# Side-chain swaps in a minibinder against GcrA

The target was the GcrA cell cycle regulator from Streptomyces, or possibly one domain of it.

Target sequence: MTDRAAIAKMLRAGATYAEVRAELGVGSDSVTSSVRKEYGIPVVPRPRPHRPAEDTFRLYAQPVDGGHRRWTGPWAGRMPQITLAKKATVSALRVAFRIRTGRDPVGYVRRTCNYPGCVEPGHLADRAERS

Starting binder: SELRRFLREFRRLFDRKLREGISEEELEAMIRYFMMKMEMYEEEITPELERMIDEIFYRMKRKLRELRRQQ

Predicted structure:
Amino acid sequence: MTDRAAIAKMLRAGATYAEVRAELGVGSDSVTSSVRKEYGIPVVPRPRPHRPAEDTFRLYAQPVDGGHRRWTGPWAGRMPQITLAKKATVSALRVAFRIRTGRDPVGYVRRTCNYPGCVEPGHLADRAERS
Amino acid sequence: SELRRFLREFRRLFDRKLREGISEEELEAMIRYFMMKMEMYEEEITPELERMIDEIFYRMKRKLRELRRQQ
Repeated sequence: MTDRAAIAKMLRAGATYAEVRAELGVGSDSVTSSVRKEYGIPVVPRPRPHRPAEDTFRLYAQPVDGGHRRWTGPWAGRMPQITLAKKATVSALRVAFRIRTGRDPVGYVRRTCNYPGCVEPGHLADRAERS
Repeated sequence: SELRRFLREFRRLFDRKLREGISEEELEAMIRYFMMKMEMYEEEITPELERMIDEIFYRMKRKLRELRRQQ
């Protein structure tokens, strides 16, 4: 049975219908919409704060032939580097994974394609996706 | 290989930290550092080396769960 309470919980937390479909496996937005009406959850535009790391990723991760992306930004050795506030850094691979999936990676992120240094979000998998 | 040497050295470091007593914060930092290094070396990872990586990661995650339970 579809867990309407779980859908309502996500909607109250500001989840989009796409997020509900992805998280709970709901096959239709009609079900989610009916839950919203039943539980009286208002349709409010969810404020989505800009993520500076994602903005930096989009600036430097340039599309190339074959559906890959080349990193044109700074490197820390062999790691494509994104600098955050307070001089913290993060791998562009991890940022790309988060852009695609909306979640933090489990373990390390690894390419699934054969383009050296590729940072295309669709060509990166965490340890969980590779198991 | 450079990755194999790193993995042996990192395992020795982790073993030493376990004996000396490692804090939750220090272990979290070691895990982040390890993951960063694996991403730097990802093109060198063979199935054999991935087994070593998985073992080290499993041990670190197990220890982290232990530390979190002690709070």

All structures and binding outcomes described here were predicted by computer, and none was measured.

## Around target Y108 and R94

Trial 1 made the swap I53D in binder helix 3, where the isoleucine had rested against target Y108. The variant's predicted hold on the target was weaker, so the starting binder remained the working design. The complex could not be modelled reliably. In this sequence, a nonpolar contact may have been worth more than another charge.

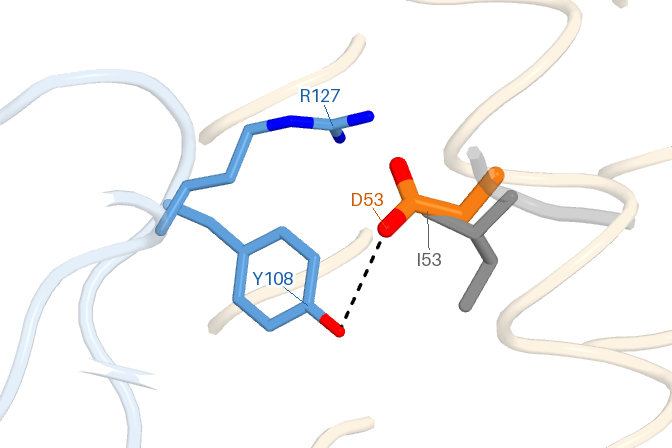
Binder swap I53D, with the old side chain in gray, the new one in orange, and target Y108 and R127 in blue. Dashes in these pictures mark polar contacts in a single prediction; the description keeps to bonds found in a majority of the models.

Trial 2 paired M35E with E39L in helix 2. Binder M35 had touched target G107, while E39 had lain among target L93, R94, Y108 and V109, forming a salt bridge to R94 and hydrogen bonds to S91 and the V109 backbone. The pair weakened predicted affinity, and no dependable pose emerged. Leucine's inability to make those polar bonds was a plausible cause, although neither swap was tested alone.

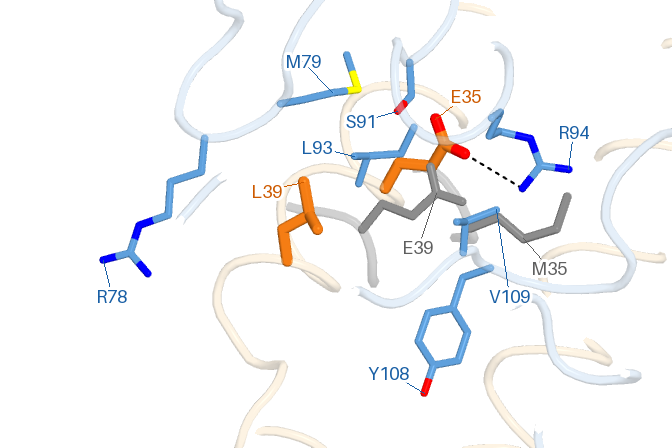
Binder swaps E39L and M35E, with target residues including S91, R94, Y108 and V109.

Trial 3 combined E39R, at the glutamate facing target R94, with E43Q. Binder E43 had formed a salt bridge to target R111 and a hydrogen bond to the G117 backbone. Predicted binding was far worse than that of the working design, and the binder's placement was uncertain. Repulsion between the new arginine and target R94 may have compounded the loss of both acids.

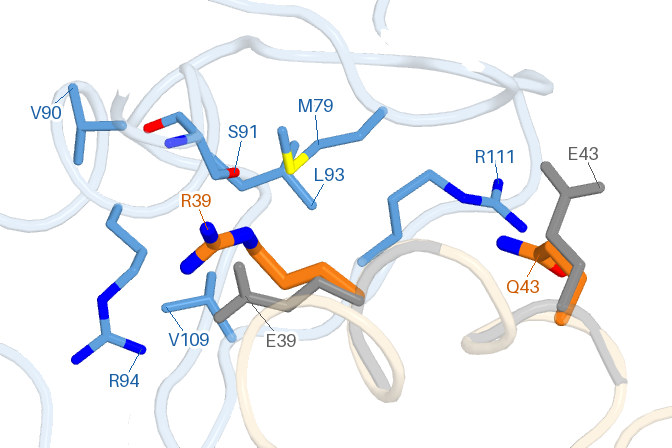
Binder swaps E39R and E43Q laid onto the earlier design's pose, with target residues including R94, V109 and R111.

## Along target R110 and R111

Trial 4 introduced E50F in helix 3. The glutamate had hydrogen-bonded to target Y108 and formed salt bridges with R110, R127 and R130. Computed against the working design, the outcome was strongly negative for binding. There was no trustworthy pose to inspect, but a bulky, uncharged ring probably suited this cluster of arginines poorly.

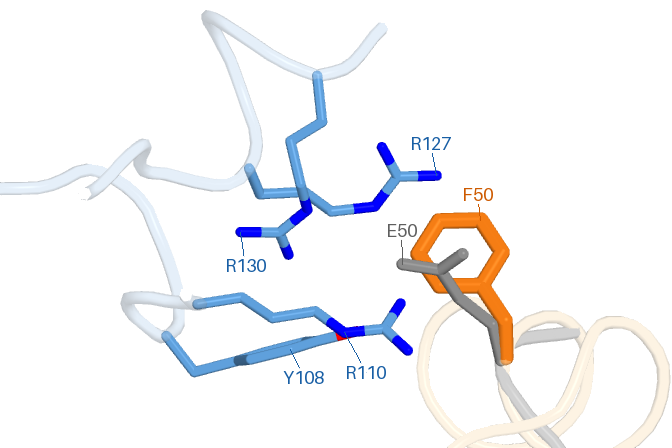
Binder swap E50F laid onto the earlier design's pose, with target Y108, R110, R127 and R130.

Trial 5 replaced that same glutamate through E50S and added E42L in helix 2, where binder E42 had formed salt bridges with target R110 and R111. Predicted binding went down, and the arrangement of the complex was unclear. Both swaps removed polar partners for the target, so either could have been responsible.

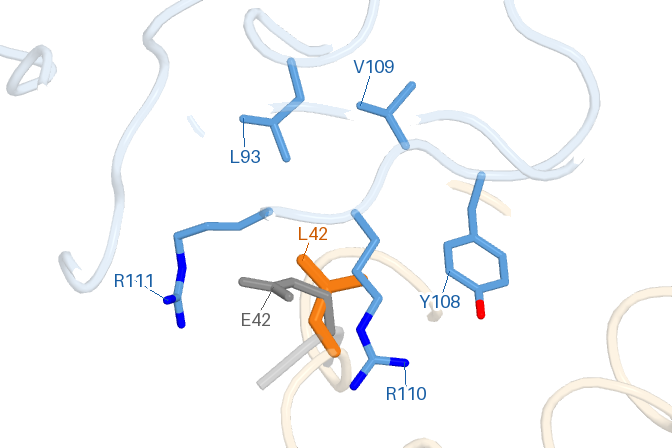
Binder swap E42L, with target L93, Y108, V109, R110 and R111.

Trial 6 tried E42Q alone, exchanging the acid beside target R110 and R111 for an amide. The variant's predicted hold on the target was far stronger, and it became the working design. Binder Q42 hydrogen-bonded to the backbone of target V109 and R111, while its own backbone bonded to R110. Unlike charged glutamate, a glutamine side chain can donate hydrogen bonds as well as accept them. That likely suited the exposed loop backbone well enough to outweigh the lost salt bridges.

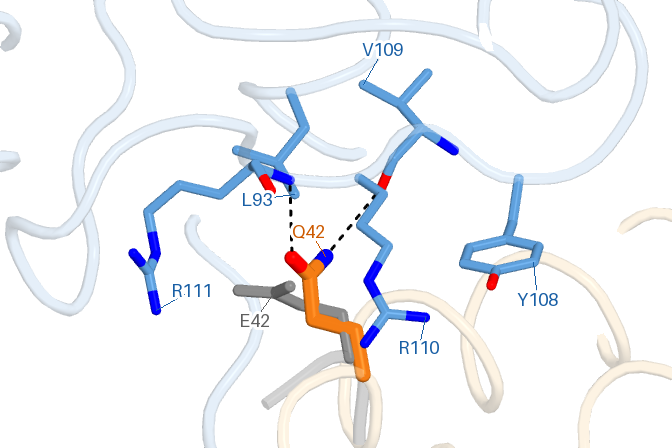
Binder swap E42Q, with target residues including V109, R110 and R111.

Trial 7 made the swap I45Q in the loop between binder helices 2 and 3, where isoleucine had leaned on target Y108. It sharply weakened predicted affinity. The binder could not be placed with confidence, but the result suggested that this position needed a nonpolar side chain against the tyrosine ring.

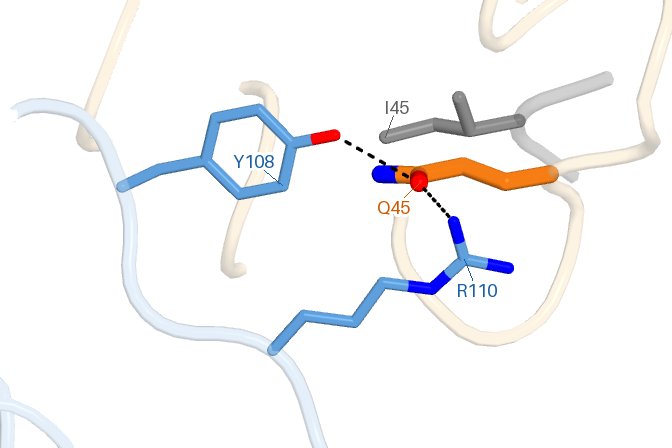
Binder swap I45Q, with target Y108 and R110.

## Binder helices 2 and 3 across the target's G107 loop

Trial 8 tested Y58E in helix 3, where the tyrosine had made no persistent contact with the target. Predicted binding was on par with that of the working design, which was retained. The glutamate found no lasting partner either, which probably explained the indifference.

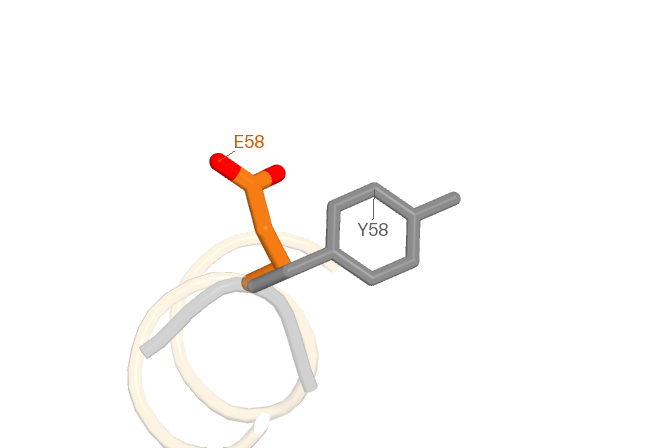
Binder swap Y58E, with no target residue near enough to be drawn.

Trial 9 joined E43G with F57Y. Binder E43 had formed a salt bridge to target R111, and binder F57 had lain against target G107. Set against the working design, the computed result was strongly negative for binding. The new tyrosine still touched target G107 and the glycine's backbone bonded to target R110, but the salt bridge was gone, and binder Q42 lost its hydrogen bonds to target V109 and R110. Glycine may have loosened helix 2, though the added hydroxyl could also have contributed.

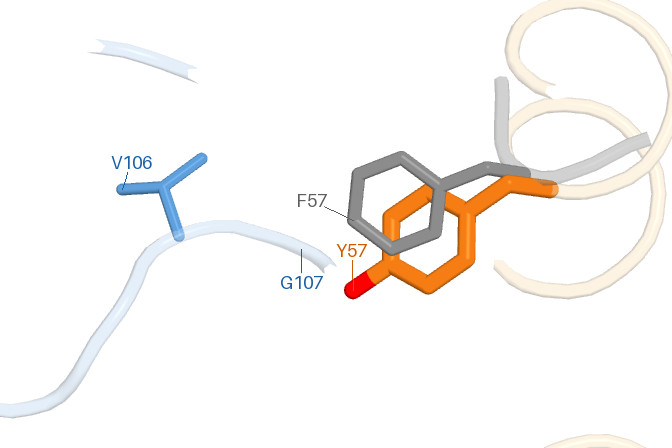
Binder swap F57Y, with target V106 and G107.

Trial 10 reversed two charges with E39R and E50K. Binder E39 had paired with target R94, and binder E50 with target R127 and R130. Predicted binding fell steeply, and no reliable complex was obtained. Both new side chains would have faced arginines, making repulsion a likely cause, although their separate shares were unknown.

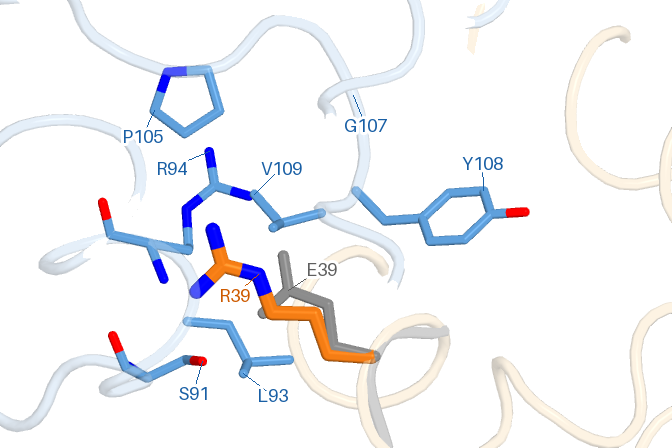
Binder swap E39R laid onto the earlier design's pose, with target residues including S91, R94, Y108 and V109.

Trial 11 combined M35N with Y58E. Binder M35 had touched target G107 and Y108, whereas binder Y58 had lacked a regular partner. The variant's modelled hold on the target was stronger, and both swaps entered the working design. Binder N35 kept the methionine's contacts, and E58 now formed a salt bridge to target R127. That arginine also settled against binder D54 and F57 while giving up its bridge to binder E50. Since Y58E alone had been neutral, the gain presumably came from N35 or from the two swaps acting together.

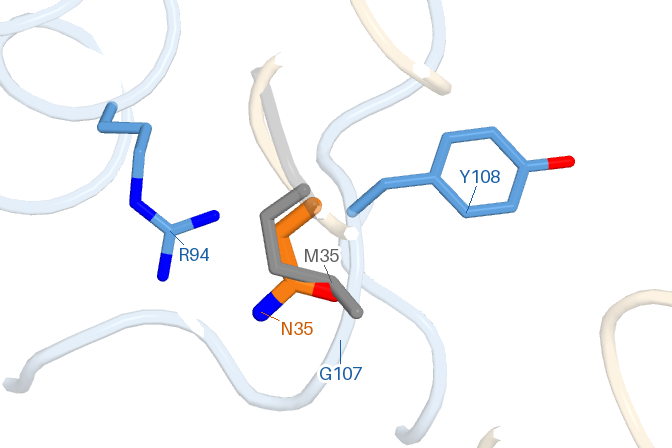
Binder swap M35N, with target R94, G107 and Y108.

Trial 12 paired N35L with I45E. Binder N35 had sat against target G107 and Y108, and binder I45 against target Y108 and R110. Predicted binding was far worse than that of the working design. The leucine kept the same neighbours, and the glutamate added a hydrogen bond to target Y108 and a salt bridge to R110, but binder E50 lost its own bond to that tyrosine. The new polar contacts may not have repaid the loss of isoleucine, in keeping with I45Q, though N35L could have shared the blame.

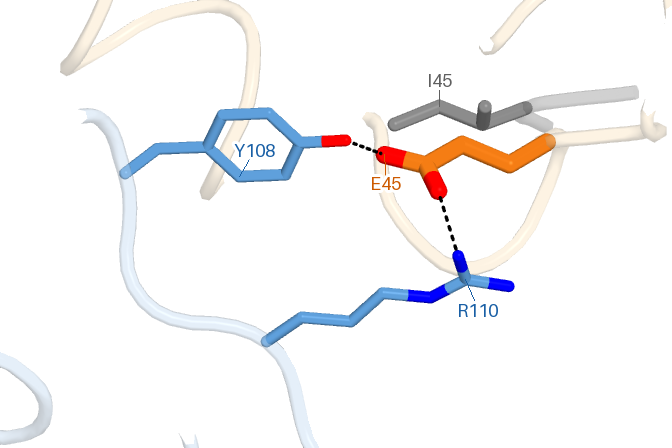
Binder swap I45E, with target Y108 and R110.

Trial 13 made the swap Q42L, at the amide that had hydrogen-bonded to the backbone of target V109 and R111. Compared with the working design, the computed outcome was negative for binding. Leucine rested on target Y108 and R110 without making those bonds, supporting the idea that hydrogen bonding mattered more here than filling space.

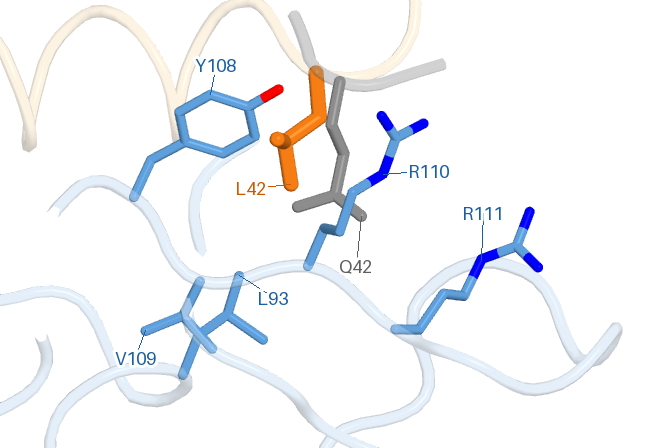
Binder swap Q42L, with target residues including Y108, V109, R110 and R111.

## Helix 3 beside target R127

Trial 14 tried D54E, lengthening an acid that had touched target R127 and formed a salt bridge with it. Predicted binding stayed about where it was, and the swap was not kept. The glutamate preserved both interactions, although binder K61 came close to the like-charged arginine and some neighbouring packing was lost. The flexible target side chain apparently accommodated either length of acid.

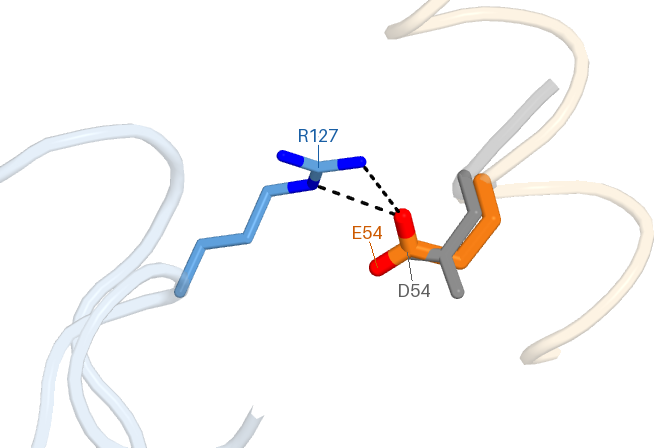
Binder swap D54E, with target R127.

Trial 15 introduced F57L, where the binder's ring had spanned target V106, G107 and R127. The variant's predicted hold on the target was far weaker. Leucine only grazed target Y108, while target R127 lost its packing against binder D54 and E58 and its salt bridge to the latter. The broad ring probably both covered the glycine-containing loop and helped position the arginine.

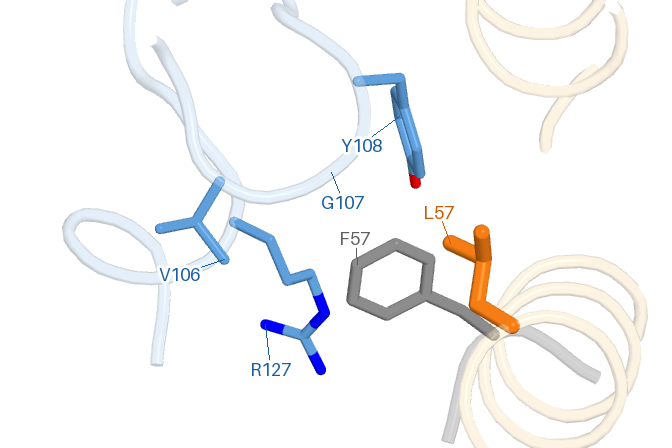
Binder swap F57L, with target V106, G107, Y108 and R127.

## The edge at target R78 and M79

Trial 16 tested M36L in helix 2, where the methionine had touched target M79. The swap left predicted affinity essentially as it was, and the working design kept M36. Leucine made the same contact, suggesting that either nonpolar side chain could serve.

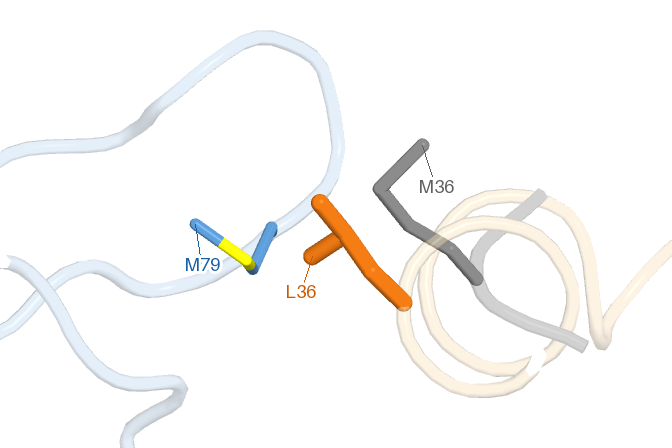
Binder swap M36L, with target M79.

Trial 17 placed E44P at the end of helix 2, where the glutamate had formed a salt bridge to target R78. Predicted binding was far worse than that of the working design. Proline made no lasting target contact, and despite new contacts elsewhere, binder Q42 lost its bonds to the backbone of target V109 and R111. Proline lacks a backbone NH and restricts the chain, so it may have distorted this turn as well as removing a charge.

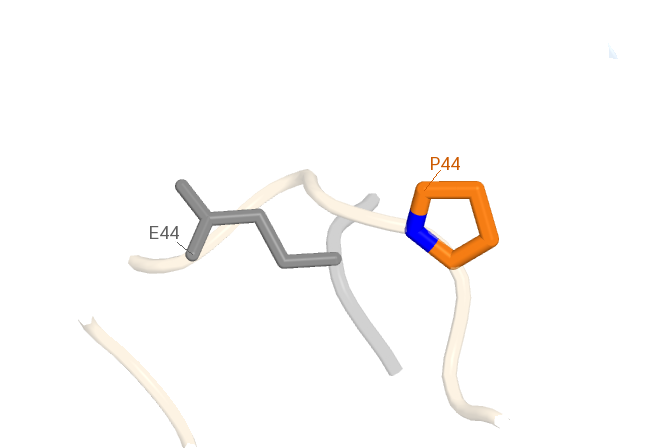
Binder swap E44P, with the old binder laid onto the new pose and no target residue near enough to be drawn.

## Between target Y108 and R127

Trial 18 repeated I53D, with the isoleucine still resting on target Y108. Computed against the working design, the outcome was positive for binding, and the swap was carried forward. Aspartate stayed against the tyrosine and added a salt bridge to target R127, while binder M40 gained contact with target R78. The same swap had lowered predicted binding in trial 1, so its effect depended on the intervening changes. Perhaps they had anchored the binder in a way that favored a small polar residue here.

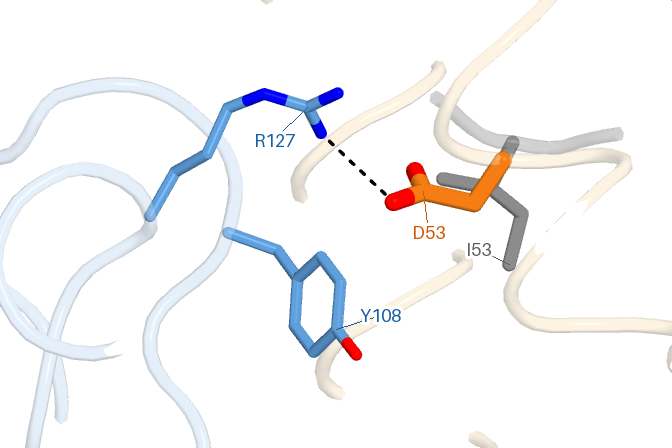
Binder swap I53D, with target Y108 and R127.

Trial 19 followed with D53N, neutralizing the residue that had touched target Y108 and paired with R127. Predicted binding stayed roughly level, and the working design kept D53. Asparagine retained the tyrosine contact without the salt bridge. The bridge was therefore unlikely to be the whole reason for the preceding gain, which the contacts did not fully explain.

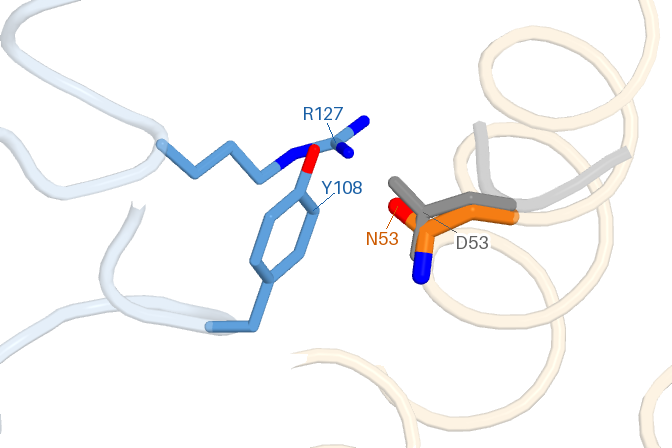
Binder swap D53N, with target Y108 and R127.

## The whole interface

The best design overall carried M35N, E42Q, I53D and Y58E. It was predicted to bind far better than the starting binder, and its interface was modelled with confidence.

Final binder: SELRRFLREFRRLFDRKLREGISEEELEAMIRYFNMKMEMYQEEITPELERMDDEIFERMKRKLRELRRQQ

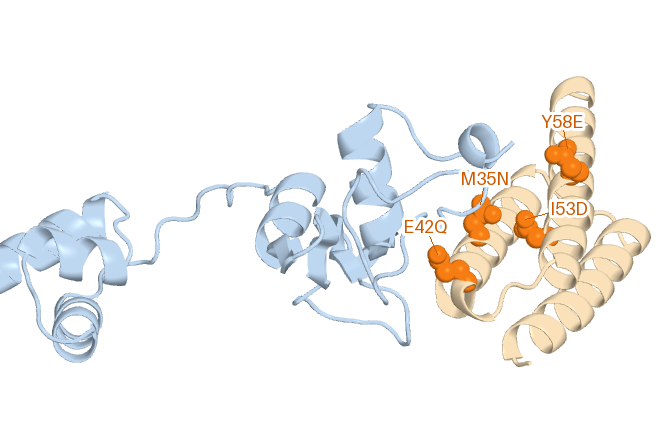
The final complex, with the target in pale blue, the binder in pale orange and the side chains that differ from the start as orange spheres.

The predictions favored a binder that gripped the target loop from V106 to R111 through both hydrogen bonds and packing. Glutamine at binder position 42 suited the loop's backbone better than glutamate or leucine. Binder I45 supplied a nonpolar contact with target Y108, and binder F57 laid a ring across target V106, G107 and R127.

Around that core, the predictions favored acids facing the target's arginines: binder E39 at target R94, E43 at R111, E44 at R78 and E50 at R110, although positions 39 and 43 were only changed alongside others. Binder N35 and E58 were favored as a pair. With these and Q42 in place, position 53 suited aspartate or asparagine, position 54 took either acid, and position 36 took methionine or leucine.

The predictions argued against positive or nonpolar residues at binder positions 39 and 50, polar replacements for I45, and leucine in place of F57. They also disfavored variants that put glycine or proline near the end of helix 2, where binder Q42 appeared to need a steady backbone to reach the target loop.